A leucine on one β-strand of the target lay beneath two of the nanobody's binding loops, a hydrophobic side chain in a site rich in polar and charged ones. The target was a winged helix-turn-helix domain-containing protein from Gammaproteobacteria. All structures and changes in binding described here were computed, and none was measured at the bench.

Target sequence: MYSKMINKSMCVSFDLQTGIVEYKVSNGNLMCSRLGKKDKDVLNFLIRNVGRLISKEEILENVWSNRIVCDNTVAVSLSNIRKFLKKADEDCSCLTNVSGSGYIFNPAKSGFRLEKEKHVDDIYV

Starting nanobody: QVQLVESGGGLVQAGGSLRLSCAASRYPLFRAPSAWFRRAPGKEREFVAAIFAFSDITYYADSVKGRFTISRDHAKNTVSLQMNSLRPEDTAVYYCAIKNLGDDYDNSEGKRYWGQGTRVTVSA

This is the structural model for those sequences.
Amino acid sequence: MYSKMINKSMCVSFDLQTGIVEYKVSNGNLMCSRLGKKDKDVLNFLIRNVGRLISKEEILENVWSNRIVCDNTVAVSLSNIRKFLKKADEDCSCLTNVSGSGYIFNPAKSGFRLEKEKHVDDIYV
Amino acid sequence: QVQLVESGGGLVQAGGSLRLSCAASRYPLFRAPSAWFRRAPGKEREFVAAIFAFSDITYYADSVKGRFTISRDHAKNTVSLQMNSLRPEDTAVYYCAIKNLGDDYDNSEGKRYWGQGTRVTVSA
Repeated sequence: MYSKMINKSMCVSFDLQTGIVEYKVSNGNLMCSRLGKKDKDVLNFLIRNVGRLISKEEILENVWSNRIVCDNTVAVSLSNIRKFLKKADEDCSCLTNVSGSGYIFNPAKSGFRLEKEKHVDDIYV
Repeated sequence: QVQLVESGGGLVQAGGSLRLSCAASRYPLFRAPSAWFRRAPGKEREFVAAIFAFSDITYYADSVKGRFTISRDHAKNTVSLQMNSLRPEDTAVYYCAIKNLGDDYDNSEGKRYWGQGTRVTVSA
């Protein structure tokens, strides 16, 4: 399981467990924001499916389960996520909309690396 | 009731080194981005260095890059600034700062907390 998604050169870091996003702004200050719970869950779902074409319906089922939601719920959530992805890459090359079919997430295309949780004990594995 | 206490300031000759430390009470520094700012006589406070709360990303002002190193010690709940190759223009009061993230944080809400400052004087 991944704990962080980081672009070190552009100074953008996502904490995937809490939804906190840390980034620098143009005057050298640090900014922090928090993804909403659903936005965090969507991002984590995309990360579990890097490189795979994911339909809007798959996102709805995996994040919103049995809930009835507005038609644009997924698009709004992805827009919220893109705001932060664009801190590292204005073109947001890592998140591709395949019209009529869904979305593909490739964090490396925007310079992001994924980091896993610390291993507790490798000796007994 | 967050309190930040800076230490390690003093007088040093040009080319020398100092290590500043900032201890936080009643707030774990791993929950907040930490930064050093400085104010030189007759100037406005300026950014020096920052370290992210949840990653090892650091960021420096161009004037100190390569000479200063920010670091964090979770066990001591401190953030430090190692200052090497000091120059007279580094003379300033140095302030430790953290940004409180709060449970309902957004871009407009977070407060920045400041220490009292520690004076660094670099003689020619």

Residues are numbered sequentially along each chain, not by an antibody scheme. Each variant was built on, and compared with, the best design so far, called the template.

The first variant combined F52H and I57P in CDR2. The binder's Phe52 had rested against the target's Cys11, Ser13, Glu22, Tyr23 and Leu30, and its Ile57 against the target's Ile6, Lys8 and Cys11. Predicted affinity fell, and no reliable pose emerged. Histidine is more polar than phenylalanine and proline constrains the backbone, so either could have been responsible.

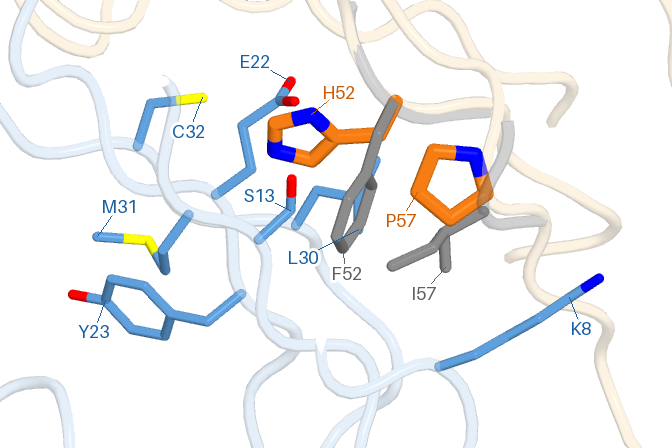
F52H and I57P laid onto the template's pose near target Lys8, Glu22 and Leu30, with old side chains gray, new ones orange and target residues blue. The close-ups each come from a single predicted structure, whose polar contacts are dashed; a bond that most other predictions lack is treated as absent in the text.

N100A shortened a CDR3 asparagine that had no lasting contact with the target. The modelled interaction became much stronger, and this variant became the template. Ala100 made no lasting contact either, but the binder's Lys99 now reached target Leu30 and Met31, and its Pro33 reached target Glu22, while Ile57 left target Ile6. The benefit was probably indirect, through the way the loop settled.

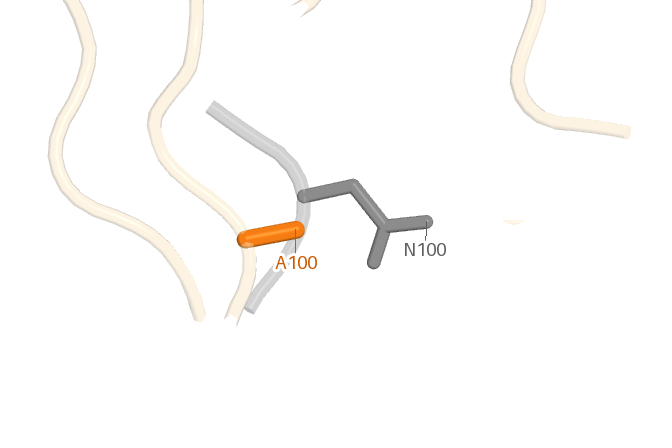
N100A, with no target residue close enough to be drawn.

A50L and F52W enlarged two CDR2 residues: Ala50, which grazed target Leu30, and Phe52, which covered that leucine and its neighbours. Predicted affinity dropped steeply. The complex could not be placed with confidence, possibly because one or both larger side chains crowded the leucine.

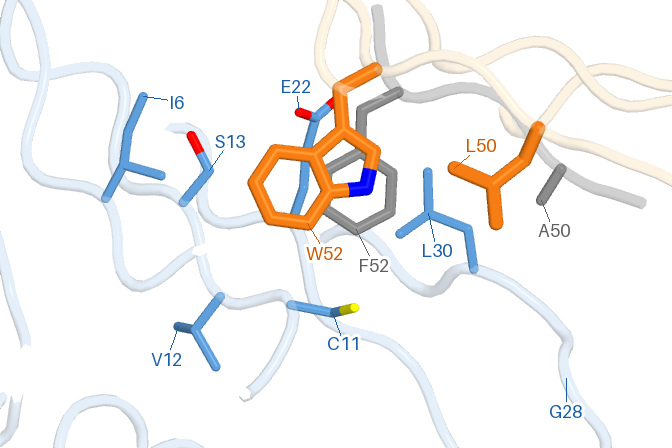
A50L and F52W near target Cys11, Ser13, Glu22 and Leu30.

A50V altered the same alanine, at the edge of target Leu30, on its own. The modelled interaction weakened. Val50 made fuller contact with the leucine, but the binder's Tyr59 lost its hydrogen bonds to the backbone of target Gly28 and Asn29. Added bulk here seemed to disturb more than it contributed.

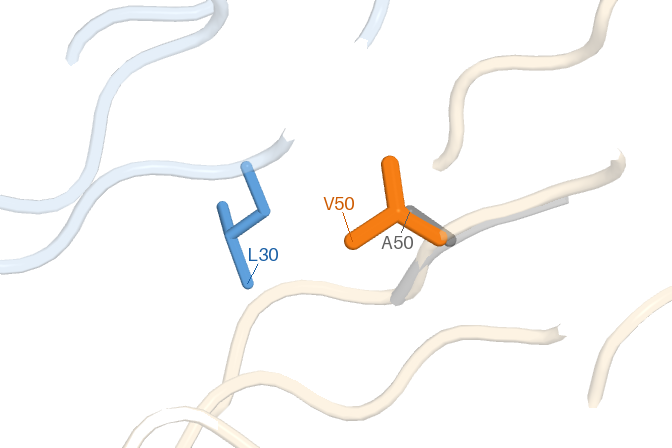
A50V beside target Leu30.

I57F was paired with N107D. Ile57 had touched target Lys8 and Cys11, while Asn107 in CDR3 had contacted target Leu35 and formed hydrogen bonds to Asp39 and the Arg34 backbone. A large fall in predicted affinity followed, leaving no dependable pose. An aspartate might have repelled target Asp39, or the ring at 57 might have fitted poorly; the two effects were not separated.

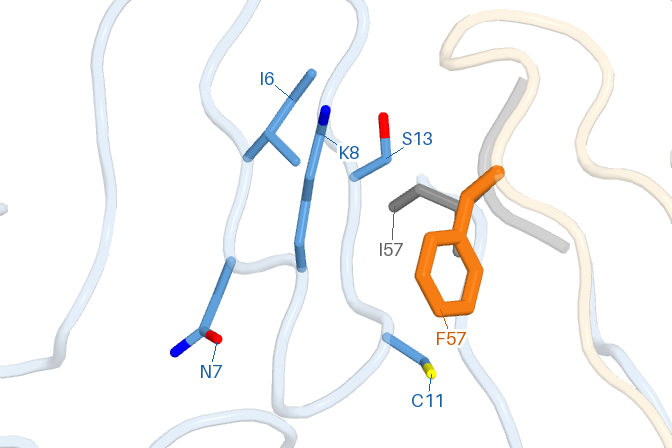
I57F near target Ile6, Lys8 and Cys11.

S108L replaced a CDR3 serine whose backbone was hydrogen-bonded to that of target Arg34. Predicted affinity declined. Leu108 lacked that bond and only brushed target Cys32 and Ser33, and the binder's Tyr59, Lys99 and Leu101 also lost contacts. The larger side chain may have pushed the two backbones apart.

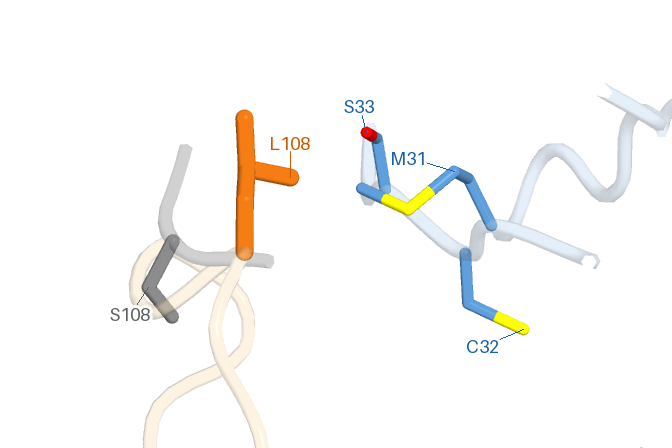
S108L near target Met31, Cys32 and Ser33, with the old binder laid onto the new pose.

F54R put a charge in CDR2, where Phe54 had lain across target Ser13, Phe14, Asp15, Ile20 and Glu22, with a backbone hydrogen bond to Lys4. The modelled interaction was essentially unchanged, and the template was kept. Arg54 formed a salt bridge with target Asp15, still touched Ile20 and made backbone hydrogen bonds to Lys4 and Glu22. These polar gains apparently offset the loss of the ring.

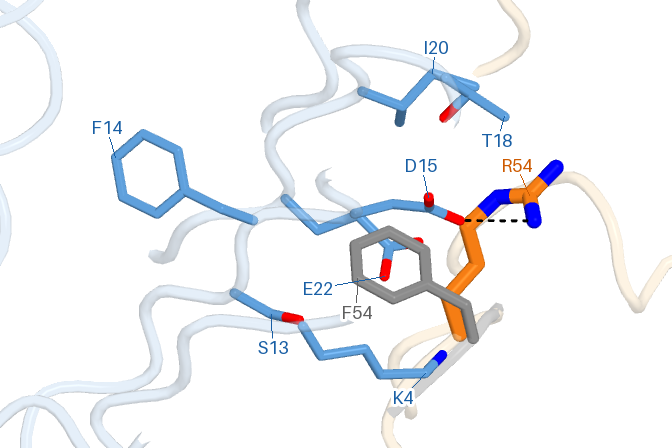
F54R among target Lys4, Asp15, Ile20 and Glu22.

In CDR3, E109I exchanged a glutamate that had leaned on target Met31. The result was a weaker modelled interaction. Ile109 scarcely reached target Met31 and Cys32, and the binder's Tyr59 again lost its hydrogen bonds. Although isoleucine is a plausible partner for methionine, its branched shape may have suited this spot less well.

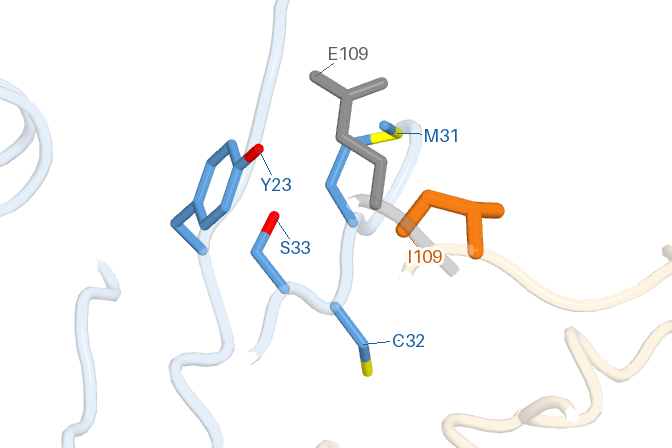
E109I near target Tyr23, Met31 and Cys32.

L101I moved the branch point of a CDR3 side chain in contact with target Ile20, Cys32, Ser33 and Arg34. Predicted affinity held about level, and the substitution was not carried forward. Ile101 kept all those partners except Ile20, suggesting that this contact mattered little.

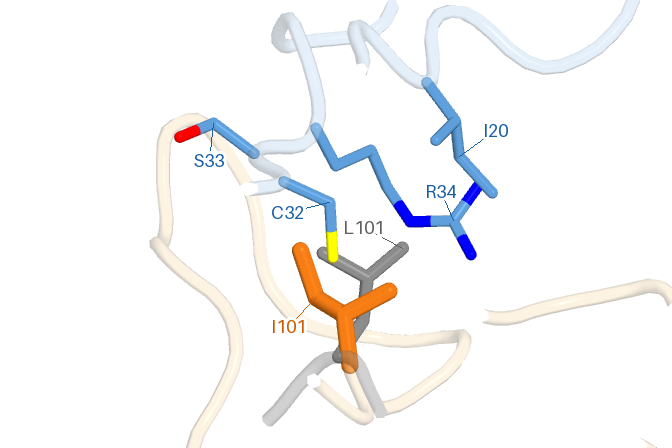
L101I beside target Ile20, Cys32, Ser33 and Arg34.

F54Y and K111F came together. Phe54 had covered the target patch around Asp15 and Ile20, whereas Lys111 in CDR3 had no consistent partner. Predicted affinity rose, and both substitutions entered the template. In a shifted pose, Tyr54 lay against target Asp15, Ile20 and Glu22, with a backbone hydrogen bond to the last, and Phe111 met target Leu30. The binder's Glu109 gained target Val25, while its Leu101 left target Ile20 and Ser33. Covering Leu30 with another ring could explain the gain, but neither substitution was tested alone.

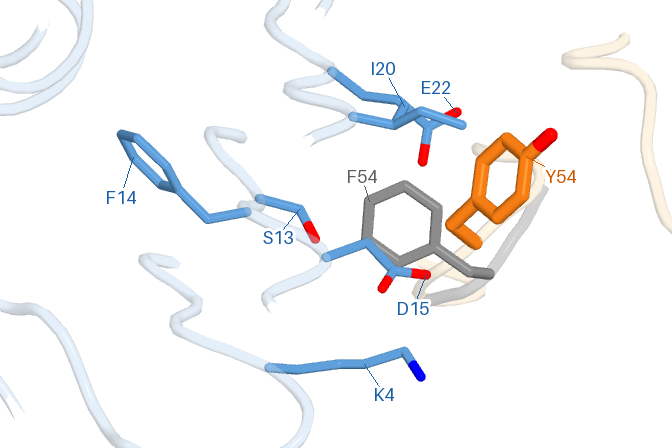
F54Y near target Asp15, Ile20 and Glu22.

F30S removed a CDR1 ring that made no persistent contact with the target. The modelled interaction grew stronger, making this variant the new template. Ser30 also lacked a partner, and the only added contact joined the binder's Phe52 to target Val12. The contacts did not readily explain the improvement.

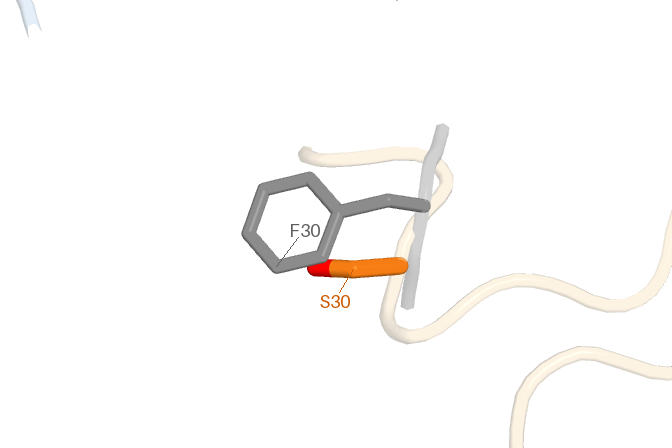
F30S, with no target residue near enough to appear.

F52K substituted lysine for the ring now seated on target Cys11, Val12, Ser13, Glu22, Tyr23 and Leu30. Predicted affinity fell sharply, and the pose became uncertain. Any attraction to target Glu22 presumably could not repay the lost packing and the cost of burying a charge.

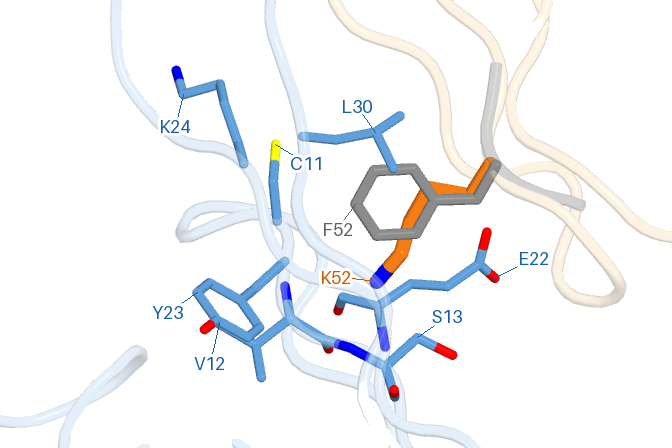
F52K laid onto the template's pose near target Cys11, Glu22, Lys24 and Leu30.

G110E added a side chain where a CDR3 glycine had lightly touched target Asn29. This weakened the modelled interaction. Glu110 engaged the asparagine no better, the binder's Glu109 lost its backbone hydrogen bond with target Leu30, and Phe52 left target Val12. Glycine's flexibility may have helped the neighbouring backbone pair with the target strand.

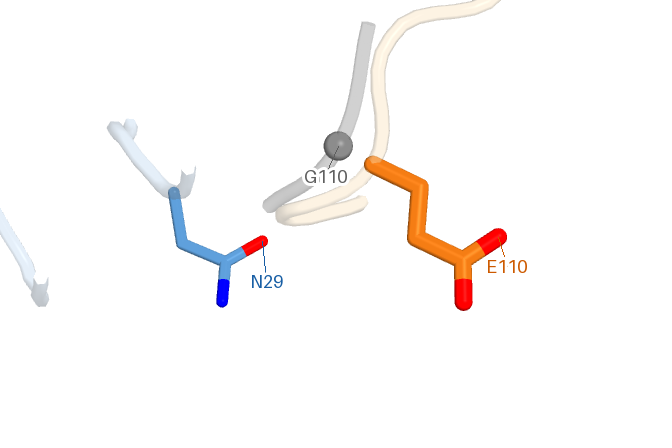
G110E beside target Asn29.

F52V placed a smaller hydrophobic residue where the phenylalanine spanned target Cys11, Glu22 and Leu30. The modelled interaction became far weaker, with no trustworthy pose. Valine was probably too short to bridge those strands.

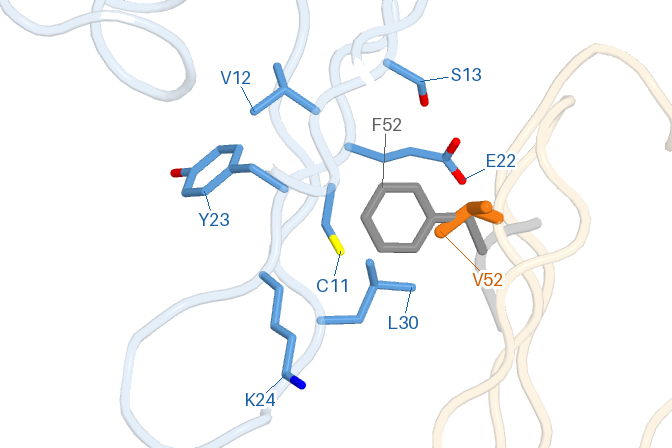
F52V among target Cys11, Ser13, Glu22 and Leu30.

F111Y added a hydroxyl to the CDR3 ring resting on target Leu30. Predicted affinity fell by a wide margin. Tyr111 only skimmed target Gly28 and Leu30, and the binder's Tyr59, Lys99 and Glu109 lost their packing against target Gly28, Cys32 and Val25, respectively. A hydroxyl needs room and a polar partner, and lacking either may have displaced the ring.

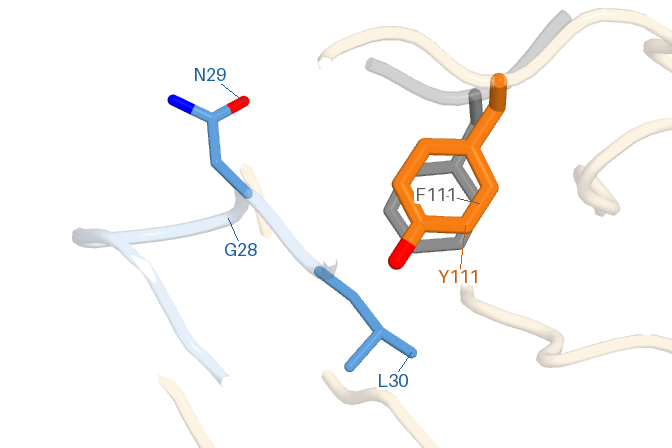
F111Y near target Gly28, Asn29 and Leu30.

F52R exchanged the ring lying between target Cys11, Glu22 and Leu30 for arginine. A much weaker modelled interaction resulted, and no pose was well defined. Arginine has a flat end group, but its charge and flexibility likely made it a poor substitute for the nonpolar ring.

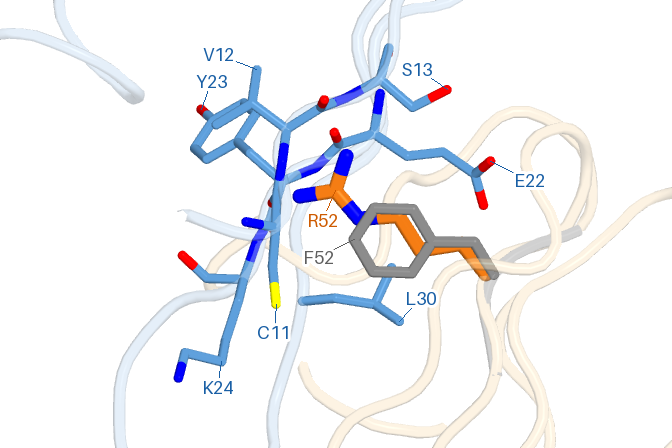
F52R laid onto the template's pose near target Cys11, Glu22, Tyr23 and Leu30.

The best design overall carried F30S, F54Y, N100A and K111F. Its predicted affinity was far above that of the starting nanobody, although its interface was modelled with only moderate confidence.

Final nanobody: QVQLVESGGGLVQAGGSLRLSCAASRYPLSRAPSAWFRRAPGKEREFVAAIFAYSDITYYADSVKGRFTISRDHAKNTVSLQMNSLRPEDTAVYYCAIKALGDDYDNSEGFRYWGQGTRVTVSA

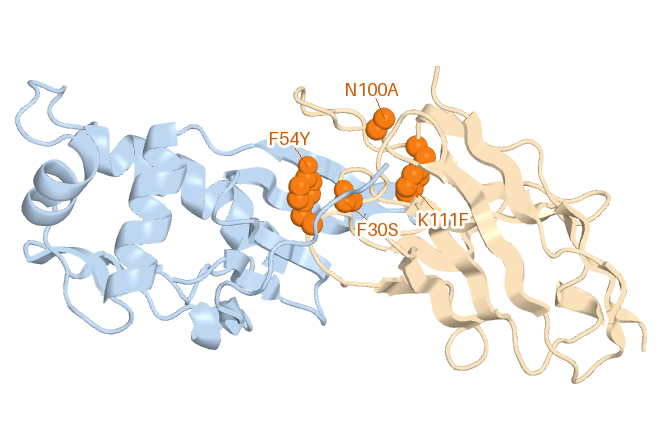
The whole final complex, with the target pale blue, the binder pale orange and the side chains that differ from the start as orange spheres.

Against this target, the predictions favored a binder that surrounded target Leu30 with nonpolar surface, supplied by Phe52, Phe111, Pro33 and probably the hydrocarbon stem of Lys99. Phenylalanine suited position 52 best, as every variant that replaced it fared worse, and it was much preferred to tyrosine at 111. Position 54, facing target Asp15, Ile20 and Glu22, accepted an aromatic ring or arginine, and position 101 accepted leucine or isoleucine against target Cys32. Hydrogen bonds from the binder's Tyr59 and Glu109 to the target backbone at Gly28 through Leu30 appeared worth preserving.

Away from direct contact, the predictions preferred alanine to asparagine at binder position 100 and serine to phenylalanine at 30. They favored keeping Ile57 and Asn107 only tentatively, since those were changed only in paired substitutions. They argued against a positive charge or a short side chain at 52, a hydroxyl on the ring at 111, isoleucine at 109, and extra bulk at Ala50, Ser108 or Gly110.